Replacements in a minibinder against low molecular weight phosphotyrosine protein phosphatase

The surface this binder covers on low molecular weight phosphotyrosine protein phosphatase is made mostly of loops. They display a leucine, a tryptophan and two adjacent tyrosines, along with serines and charged side chains of both signs.

The target sequence is: MAQGSGKSVLFVCLGNICRSPIAEAVFRKLVTDAGTSKEWSIDSAATSDWNVGSSPDSRALKCLKSHGIETAHRAQQITRDDFLSYDYILCMDESNLRDLKRKGSQVQNSKAKIELLGSYDPQKKLIIEDPYYGRDEDFETVYQQCIRCCKSFLERT

The starting minibinder, 74 residues long, is: QKVKPLSEKEFEQIYKNFTKDFNYFKKNKSPYLEQYKSMLRKYIKKYEKRLKQNPDDEYSKVLLKLVKKYLKAL

In silico complex, binder last:
């Protein structure tokens, strides 16, 4: 089957150590299990530079591991080129969305569709709350939201 | 969902995280300062709600005092 280039998605949150690495790892597993991983370019990034170079939060890693998922991701900040390279930039909350739309408006010919990941949730839980100052169970909540949203996103694309 | 008190391990991690970020914002000029302050206000409301439902949650009492102190100092 002769196809053009595949699809691309960048998951974004404030720090790229809690929410967006979970979303990235979940989506990568979903496409791998579906046998379509080669059709996708998948990454995650932060709006801020707070944690650049860091591994994901240990609680995020523990949560993912309890679901059979591992990641070697290192936190990175979104760049101007990302708005030109990705078809979808999916973020976690309204602050992310506002920051990303401002950054994207400064990039001529940006192709990225900037959306809340939660807009794909069939349960209509629009916001994926930052668990960083929260409890361990808040990371499971984020994971479950990411599962639902990423499944829906994959089905619609 | 039942309300549980914070465990010691959870408390220590949360306390460390608030303190680390407070020290960062105290010493650095950051374009994210107002977003950080908004986040502190959100957690004040969360701890106040949790303490209404479980007044004996001692770790949440400590964290509420901490976050209020940090917000005031910024």
């Amino acid at each position: 089957m002769a196809q053009g280039s595949g699809k691309s998605v960048l998951f974004v949150c404030l720090g790229n150590i809690c929410r967006s690495p979970i979303a990235e790892a979940v989506f990568r597993k979903l496409v791998t299990d579906a046998g379509t991983s080669k059709e996708w370019s998948i990454d995650s990034a932060a709006t801020s530079d707070w944690n650049v170079g860091s591994s994901p939060d240990s609680r995020a890693l523990k949560c993912l591991k309890s679901h059979g998922i591992e990641t070697a991701h290192r936190a990175q900040q979104i760049t101007r080129d990302d708005f030109l390279s990705y078809d979808y930039i999916l973020c976690m909350d309204e602050s992310n969305l506002r920051d990303l739309k401002r950054k994207g408006s400064q990039v001529q010919n940006s192709k990225a569709k900037i959306e809340l990941l939660g807009s794909y949730d069939p349960q209509k839980k629009l916001i994926i709350e930052d668990p960083y100052y929260g409890r361990d169970e808040d990371f499971e909540t984020v994971y479950q939201q990411c599962i639902r949203c990423c499944k829906s996103f994959l089905e619609r694309t | 969902q039942k309300v549980k008190p914070l465990s010691e391990k959870e408390f220590e991690q949360i306390y460390k995280n608030f303190t680390k970020d407070f020290n960062y914002f105290k010493k650095n000029k950051s374009p994210y300062l107002e977003q950080y302050k908004s986040m502190l206000r959100k957690y004040i409301k969360k701890y106040e709600k949790r303490l209404k439902q479980n007044p004996d949650d001692e770790y949440s009492k400590v964290l509420l005092k901490l976050v209020k102190k940090y917000l005031k100092a910024l």

All structures and binding effects described here are computed predictions, not measurements. Each candidate is made from the best design so far, called the template, and is compared with it. Replacements are always in the binder, and target residues are labelled as such.

Does p.Ile14Thr/p.Tyr36Phe/p.Tyr47Asn leave binding unchanged? No, predicted binding goes up. Without its hydroxyl, the ring at position 36 in the second helix moves from target Tyr133 to target Trp50, and binder Met39 gains contact with target Leu14 and Trp50. Thr14 keeps the contact with target Tyr133 but not Gly134, while Asn47 has no steady partner. Better nonpolar packing around the tryptophan is a plausible cause, though no single replacement can take the credit. This candidate becomes the template.

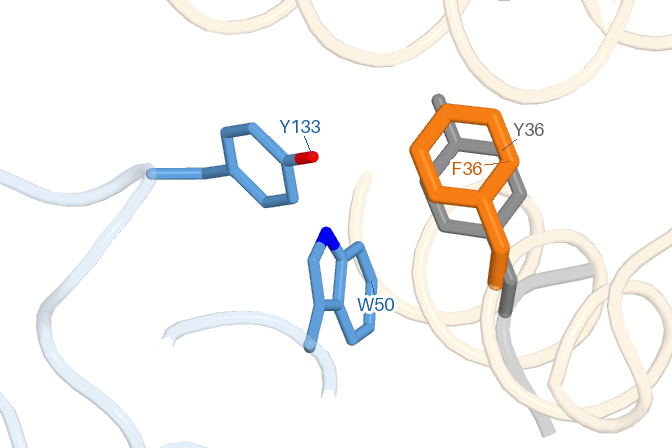
The p.Tyr36Phe site with target Trp50 and Tyr133, showing the old side chain in gray, the new one in orange and target residues in blue. Throughout, dashed lines are the polar contacts of just the one model drawn; the text follows the consensus of the predictions, so the two can differ.

Does the p.Phe18Leu/p.Met39Gln variant still hold onto the target as well as before? No, it is predicted to hold on far less well. Leu18, in the first helix, still rests against target Tyr133. Gln39, however, trades methionine's packing against target Leu14, Trp50 and Tyr133 for a hydrogen bond to target Asp130. A polar amide probably suits this hydrophobic cluster poorly, although losing the ring at position 18 may also matter. The template stays.

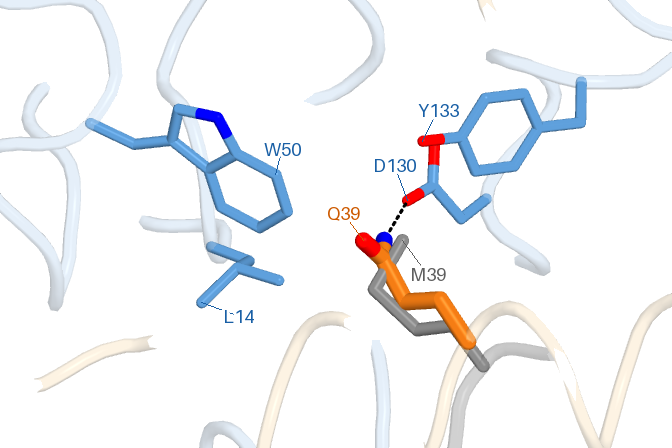
The p.Met39Gln site with target Leu14, Trp50, Asp130 and Tyr133.

Does p.Leu6Glu/p.Thr14Met/p.Tyr32His compromise binding? Yes, modelled binding is severely compromised. Leu6, in the binder's opening loop, lies against target Arg135. Glu6 makes no lasting contact despite its complementary charge, and the backbone hydrogen bond from binder Lys4 to that arginine disappears. Met14 only grazes target Tyr133, and His32 stays against target Ser48 but loses tyrosine's hydrogen bonds to target Thr47 and Gln77. Any of these losses could contribute, and none of the replacements is kept.

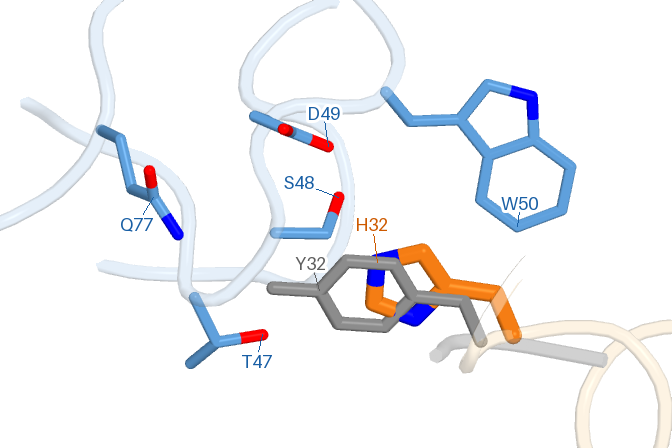
The p.Tyr32His site with target Thr47, Ser48 and Gln77.

Does p.Gln13Arg/p.Asn17Thr leave binding unchanged? No, computed binding rises. Both first-helix positions keep their partners: Arg13 lies against target Arg59, and Thr17 against target Tyr132 and Tyr133. Binder Glu10 loses a backbone hydrogen bond with target Asp136 but also escapes its negative charge. The contacts do not readily explain the gain, especially as Arg13 brings two positive charges together. Both replacements enter the template.

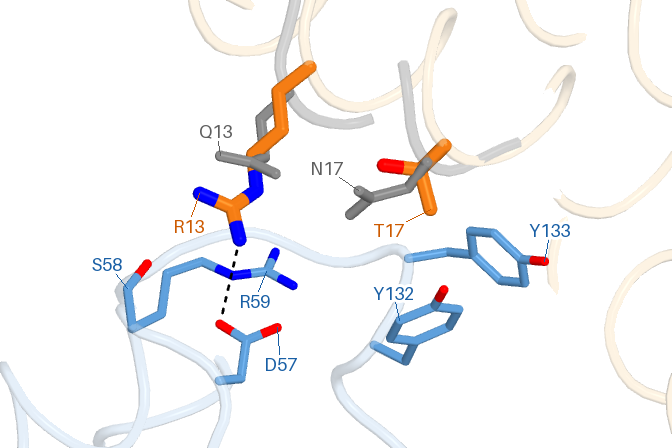
The p.Gln13Arg/p.Asn17Thr sites with target Arg59, Tyr132 and Tyr133.

Does p.Thr17Phe/p.Phe36Val hold onto the target as well as the template does? No, its predicted hold is much weaker. Phe17 touches target Tyr132 but no longer Tyr133, and the smaller Val36 leaves target Trp50 for Tyr133. The binder shifts, gaining hydrogen bonds to target Asp49 and Asn51 while its opening loop releases target Arg135. Adding bulk on one helix and removing it from the other may upset the fit. The template is retained.

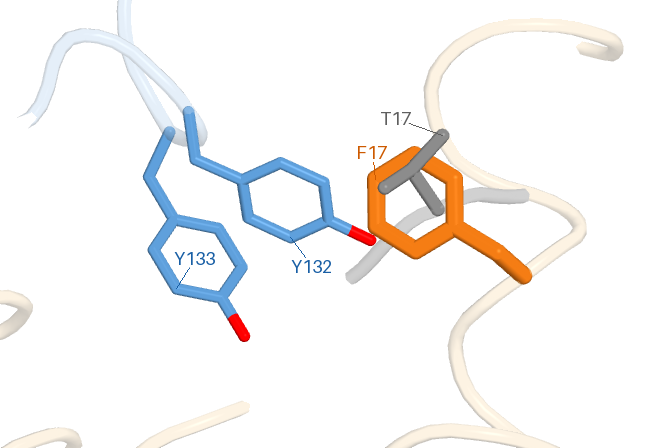
The p.Thr17Phe site with target Tyr132 and Tyr133, the old binder laid onto the new pose.

Is binding compromised by p.Arg13Phe/p.Met39Gln/p.Asp56Asn? Yes, it is predicted to weaken. Phe13 lies against target Arg59 without the charge repulsion, and loop position 56 has no steady partner in either form. Gln39 again hydrogen-bonds to target Asp130, this time keeping contact with target Tyr133 but still losing Trp50. That recurring loss suggests methionine is the better fit, though the accompanying replacements prevent a firm conclusion. The candidate is set aside.

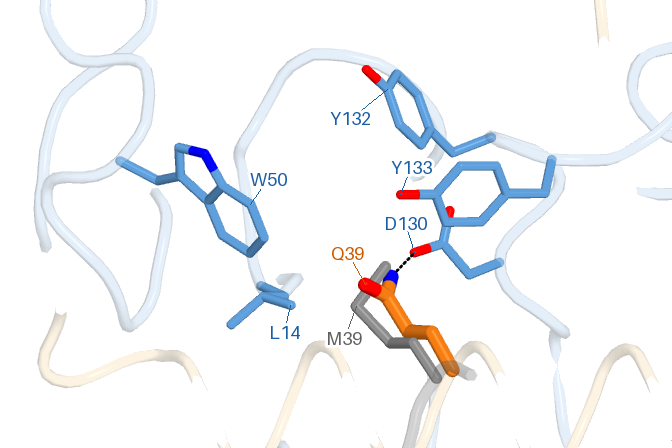
The p.Met39Gln site with target Trp50, Asp130 and Tyr133.

Does p.Lys4Leu/p.Glu10Gln/p.Arg50Lys leave binding as it was? No, predicted binding goes down. Leu4 preserves the hydrogen bond to target Arg135, as a backbone interaction can. Neutral Gln10, in the first helix, cannot keep glutamate's salt bridge to that arginine, and Lys50 gives up a marginal contact with it. The missing salt bridge seems the likeliest cost, although binder Arg13 also slips off target Arg59. The template stands.

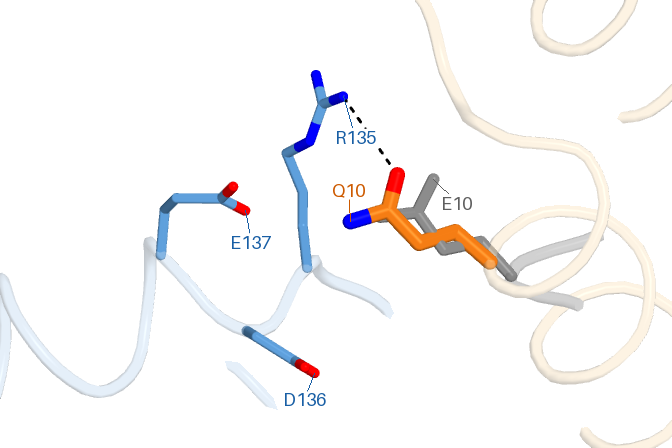
The p.Glu10Gln site with target Arg135, Asp136 and Glu137.

Does the p.Arg13Asn/p.Asp21Asn variant hold on as well as before? No, it is expected to hold on much less well. Asp21, in the first helix, hydrogen-bonds to target Tyr132 and Tyr133, whereas Asn21 bonds only to Tyr132. The short Asn13 scarcely reaches target Arg59, and binder Thr17 loses target Tyr133. A carboxylate accepts hydrogen bonds more strongly than an amide, which may explain part of the drop. Neither replacement is kept.

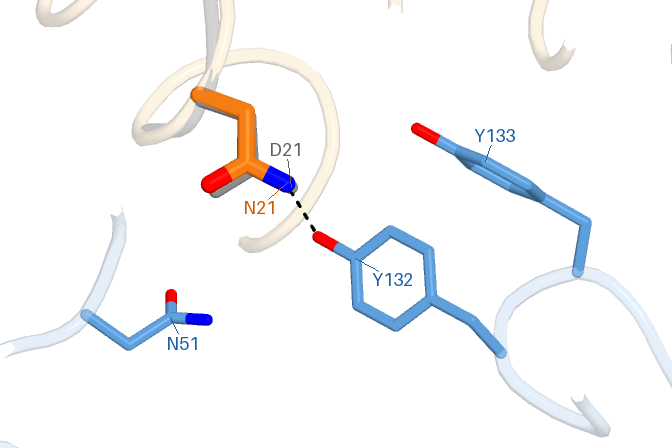
The p.Asp21Asn site with target Asn51, Tyr132 and Tyr133, the old binder laid onto the new pose.

Does p.Asp21Leu/p.Phe25Met/p.Gln35His compromise binding? Yes, predicted binding suffers greatly. In the template, Asp21 bonds to the target's paired tyrosines, Phe25 meets target Trp50, and Gln35 meets target Leu14. The candidate cannot be placed reliably on the target, so its contacts are unknown. A leucine side chain cannot supply aspartate's hydrogen bonds, but that is only one possible cause. The template is unchanged.

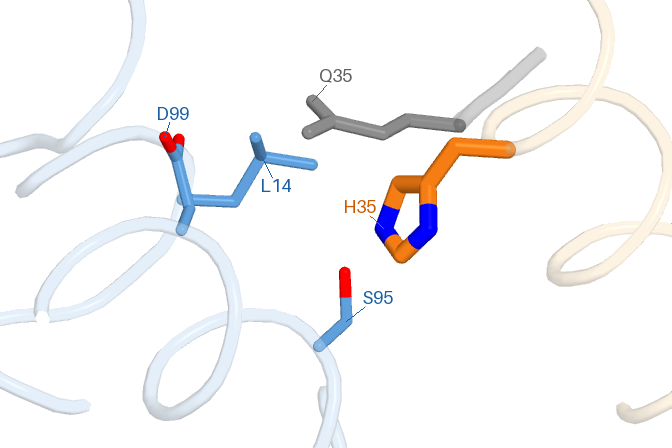
The p.Gln35His site with target Leu14, Ser95 and Asp99.

Is binding unchanged by p.Arg13Lys/p.Phe36Gln? No, computed binding falls sharply. Lys13 keeps the positive charge but loses contact with target Arg59. Gln36 leaves target Trp50 and hydrogen-bonds to target Tyr133, while the binder shifts and its opening loop detaches from target Arg135. The candidate carrying Val36 behaves similarly, suggesting that an aromatic ring here helps seat the binder. The template stays.

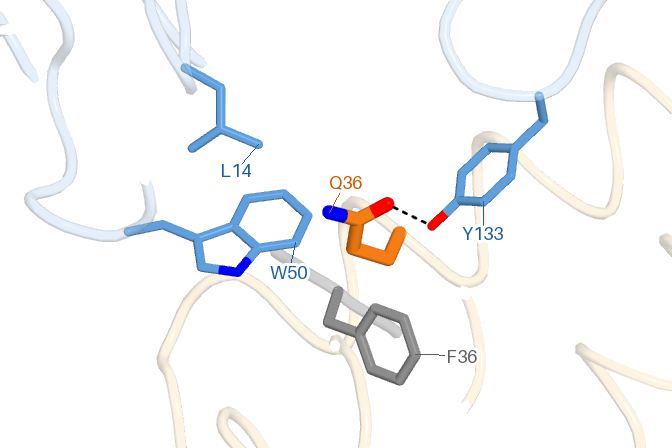
The p.Phe36Gln site with target Leu14, Trp50 and Tyr133.

Does p.Glu10Ile/p.Arg13Gln keep the same hold on the target? No, the modelled hold is far weaker. Ile10 forfeits the salt bridge to target Arg135, Gln13 loses target Arg59, and binder Pro5 loses its backbone hydrogen bond. A new salt bridge from binder Asp57 to target Arg135 apparently cannot compensate. As with Gln10, the result is consistent with a need for negative charge at position 10. The candidate is dropped.

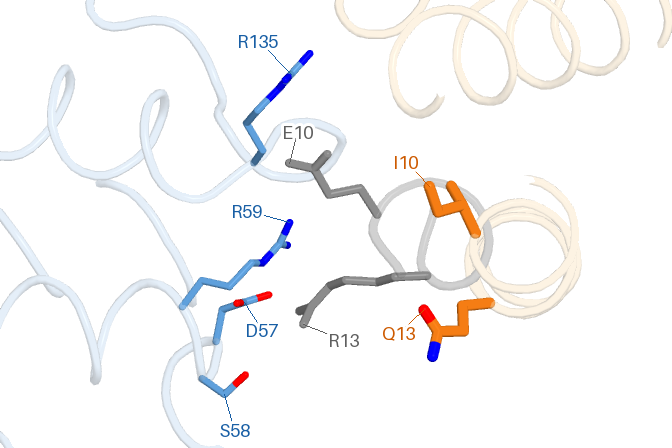
The p.Glu10Ile/p.Arg13Gln sites with target Arg59 and Arg135.

Does p.Glu8Lys/p.Tyr32Asp compromise binding? It doesn't; it strengthens predicted binding. In the loop between the first two helices, Tyr32 rests against target Ser48, whereas Asp32 hydrogen-bonds to it, despite the nearby negative charge of target Asp49. Binder Asp21 also gains packing against target Trp50 and Tyr132. Position 8 makes no steady contact either way, so the new bond is the more visible explanation, but an indirect effect of Lys8 remains possible. Both replacements join the template.

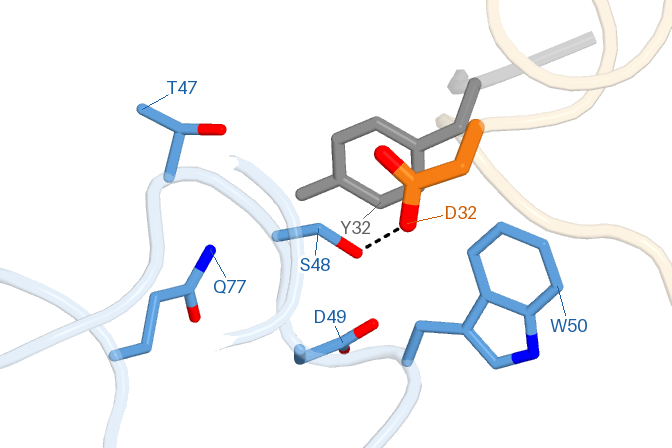
The p.Tyr32Asp site with target Ser48, Asp49 and Trp50.

Does p.Lys4Leu/p.Leu6Thr/p.Asp21Glu leave binding unchanged? No, predicted binding drops steeply. The template uses Lys4 and Leu6 at target Arg135, and Asp21 at target Trp50, Tyr132 and Tyr133. No dependable arrangement emerges for the candidate, so new contacts cannot explain the result. Glutamate may be too long for the aspartate's place, or threonine may cover the arginine poorly. The template is retained.

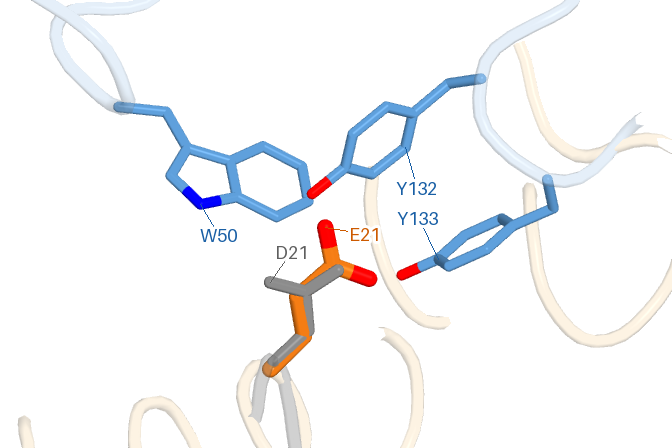
The p.Asp21Glu site with target Trp50, Tyr132 and Tyr133, the variant laid onto the earlier design's pose.

Does the p.Ser38Glu/p.Asp56Asn variant hold on as well as before? Yes, about as well, according to the prediction. Neither position 38, in the second helix, nor loop position 56 engages the target steadily before or after replacement, which fits the neutral result. With no gain, the template stays.

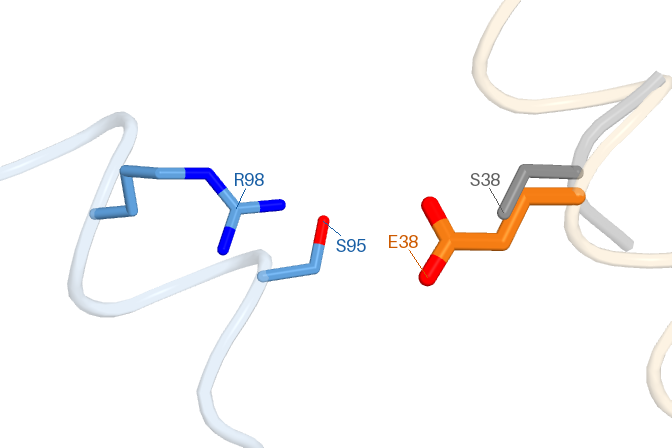
The p.Ser38Glu site with target Ser95 and Arg98.

Is binding compromised by p.Ser38Glu/p.Lys46Ile? Yes, computed binding weakens. Here Glu38 forms a salt bridge with target Arg98, but binder Asp32 loses its hydrogen bond to target Ser48. Since Glu38 is tolerated in the preceding candidate, suspicion falls on Ile46 or on the combination. Position 46 has no steady target contact in either form, so any effect is probably indirect. Neither replacement is kept.

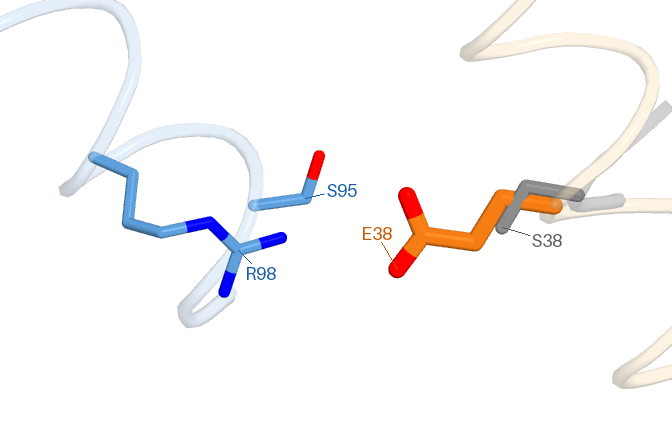
The p.Ser38Glu site in this candidate, with target Ser95 and Arg98.

Does p.Thr17His/p.Gln35Glu leave binding unchanged? No, predicted binding goes down. His17 still lies against target Tyr132 and Tyr133, and Glu35 keeps target Leu14 while adding a hydrogen bond to target Ser95. Elsewhere, however, binder Asp21 loses target Tyr132, and binder Asp32 loses its bond to target Ser48. The larger histidine may disturb Asp21, one helical turn away. The template stands.

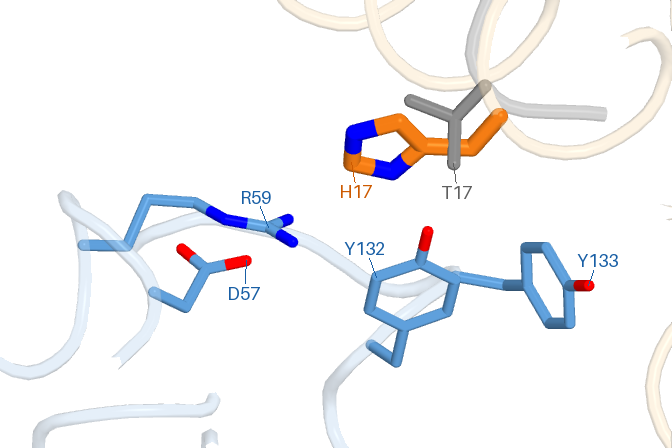
The p.Thr17His site with target Arg59, Tyr132 and Tyr133.

The best design overall carries p.Glu8Lys/p.Gln13Arg/p.Ile14Thr/p.Asn17Thr/p.Tyr32Asp/p.Tyr36Phe/p.Tyr47Asn. It is predicted to bind far better than the starting design, and its interface is modelled with confidence.

Its sequence is: QKVKPLSKKEFERTYKTFTKDFNYFKKNKSPDLEQFKSMLRKYIKKNEKRLKQNPDDEYSKVLLKLVKKYLKAL

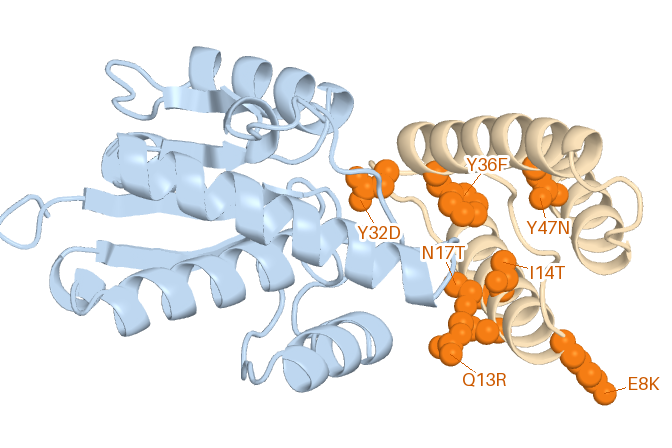
The whole final complex, with the target in pale blue, the binder in pale orange and side chains that differ from the start as orange spheres.

The predictions favor a binder that covers target Leu14, Trp50 and Tyr133 with nonpolar side chains, notably aromatic Phe36 and flexible Met39, supported by Phe18, Phe25 and Tyr43. At the target's paired tyrosines they favor a small Thr17 beside the short carboxylate of Asp21. Target Arg135 is best met by acidic Glu10, hydrophobic Leu6 and the backbone of binder positions 4 and 5. Around these, the favored design places Asp32 at target Ser48, Arg13 along target Arg59 and Lys42 in a salt bridge with target Glu129.

Because the replacements come in groups, these preferences are inferences. The predictions argue against glutamine at binder position 39, valine or glutamine at 36, bulky rings at 17, loss of charge at 10, and even conservative substitutes for Asp21. They also suggest that a new hydrogen bond or salt bridge is seldom worth giving up the central packing or the bonds already in place.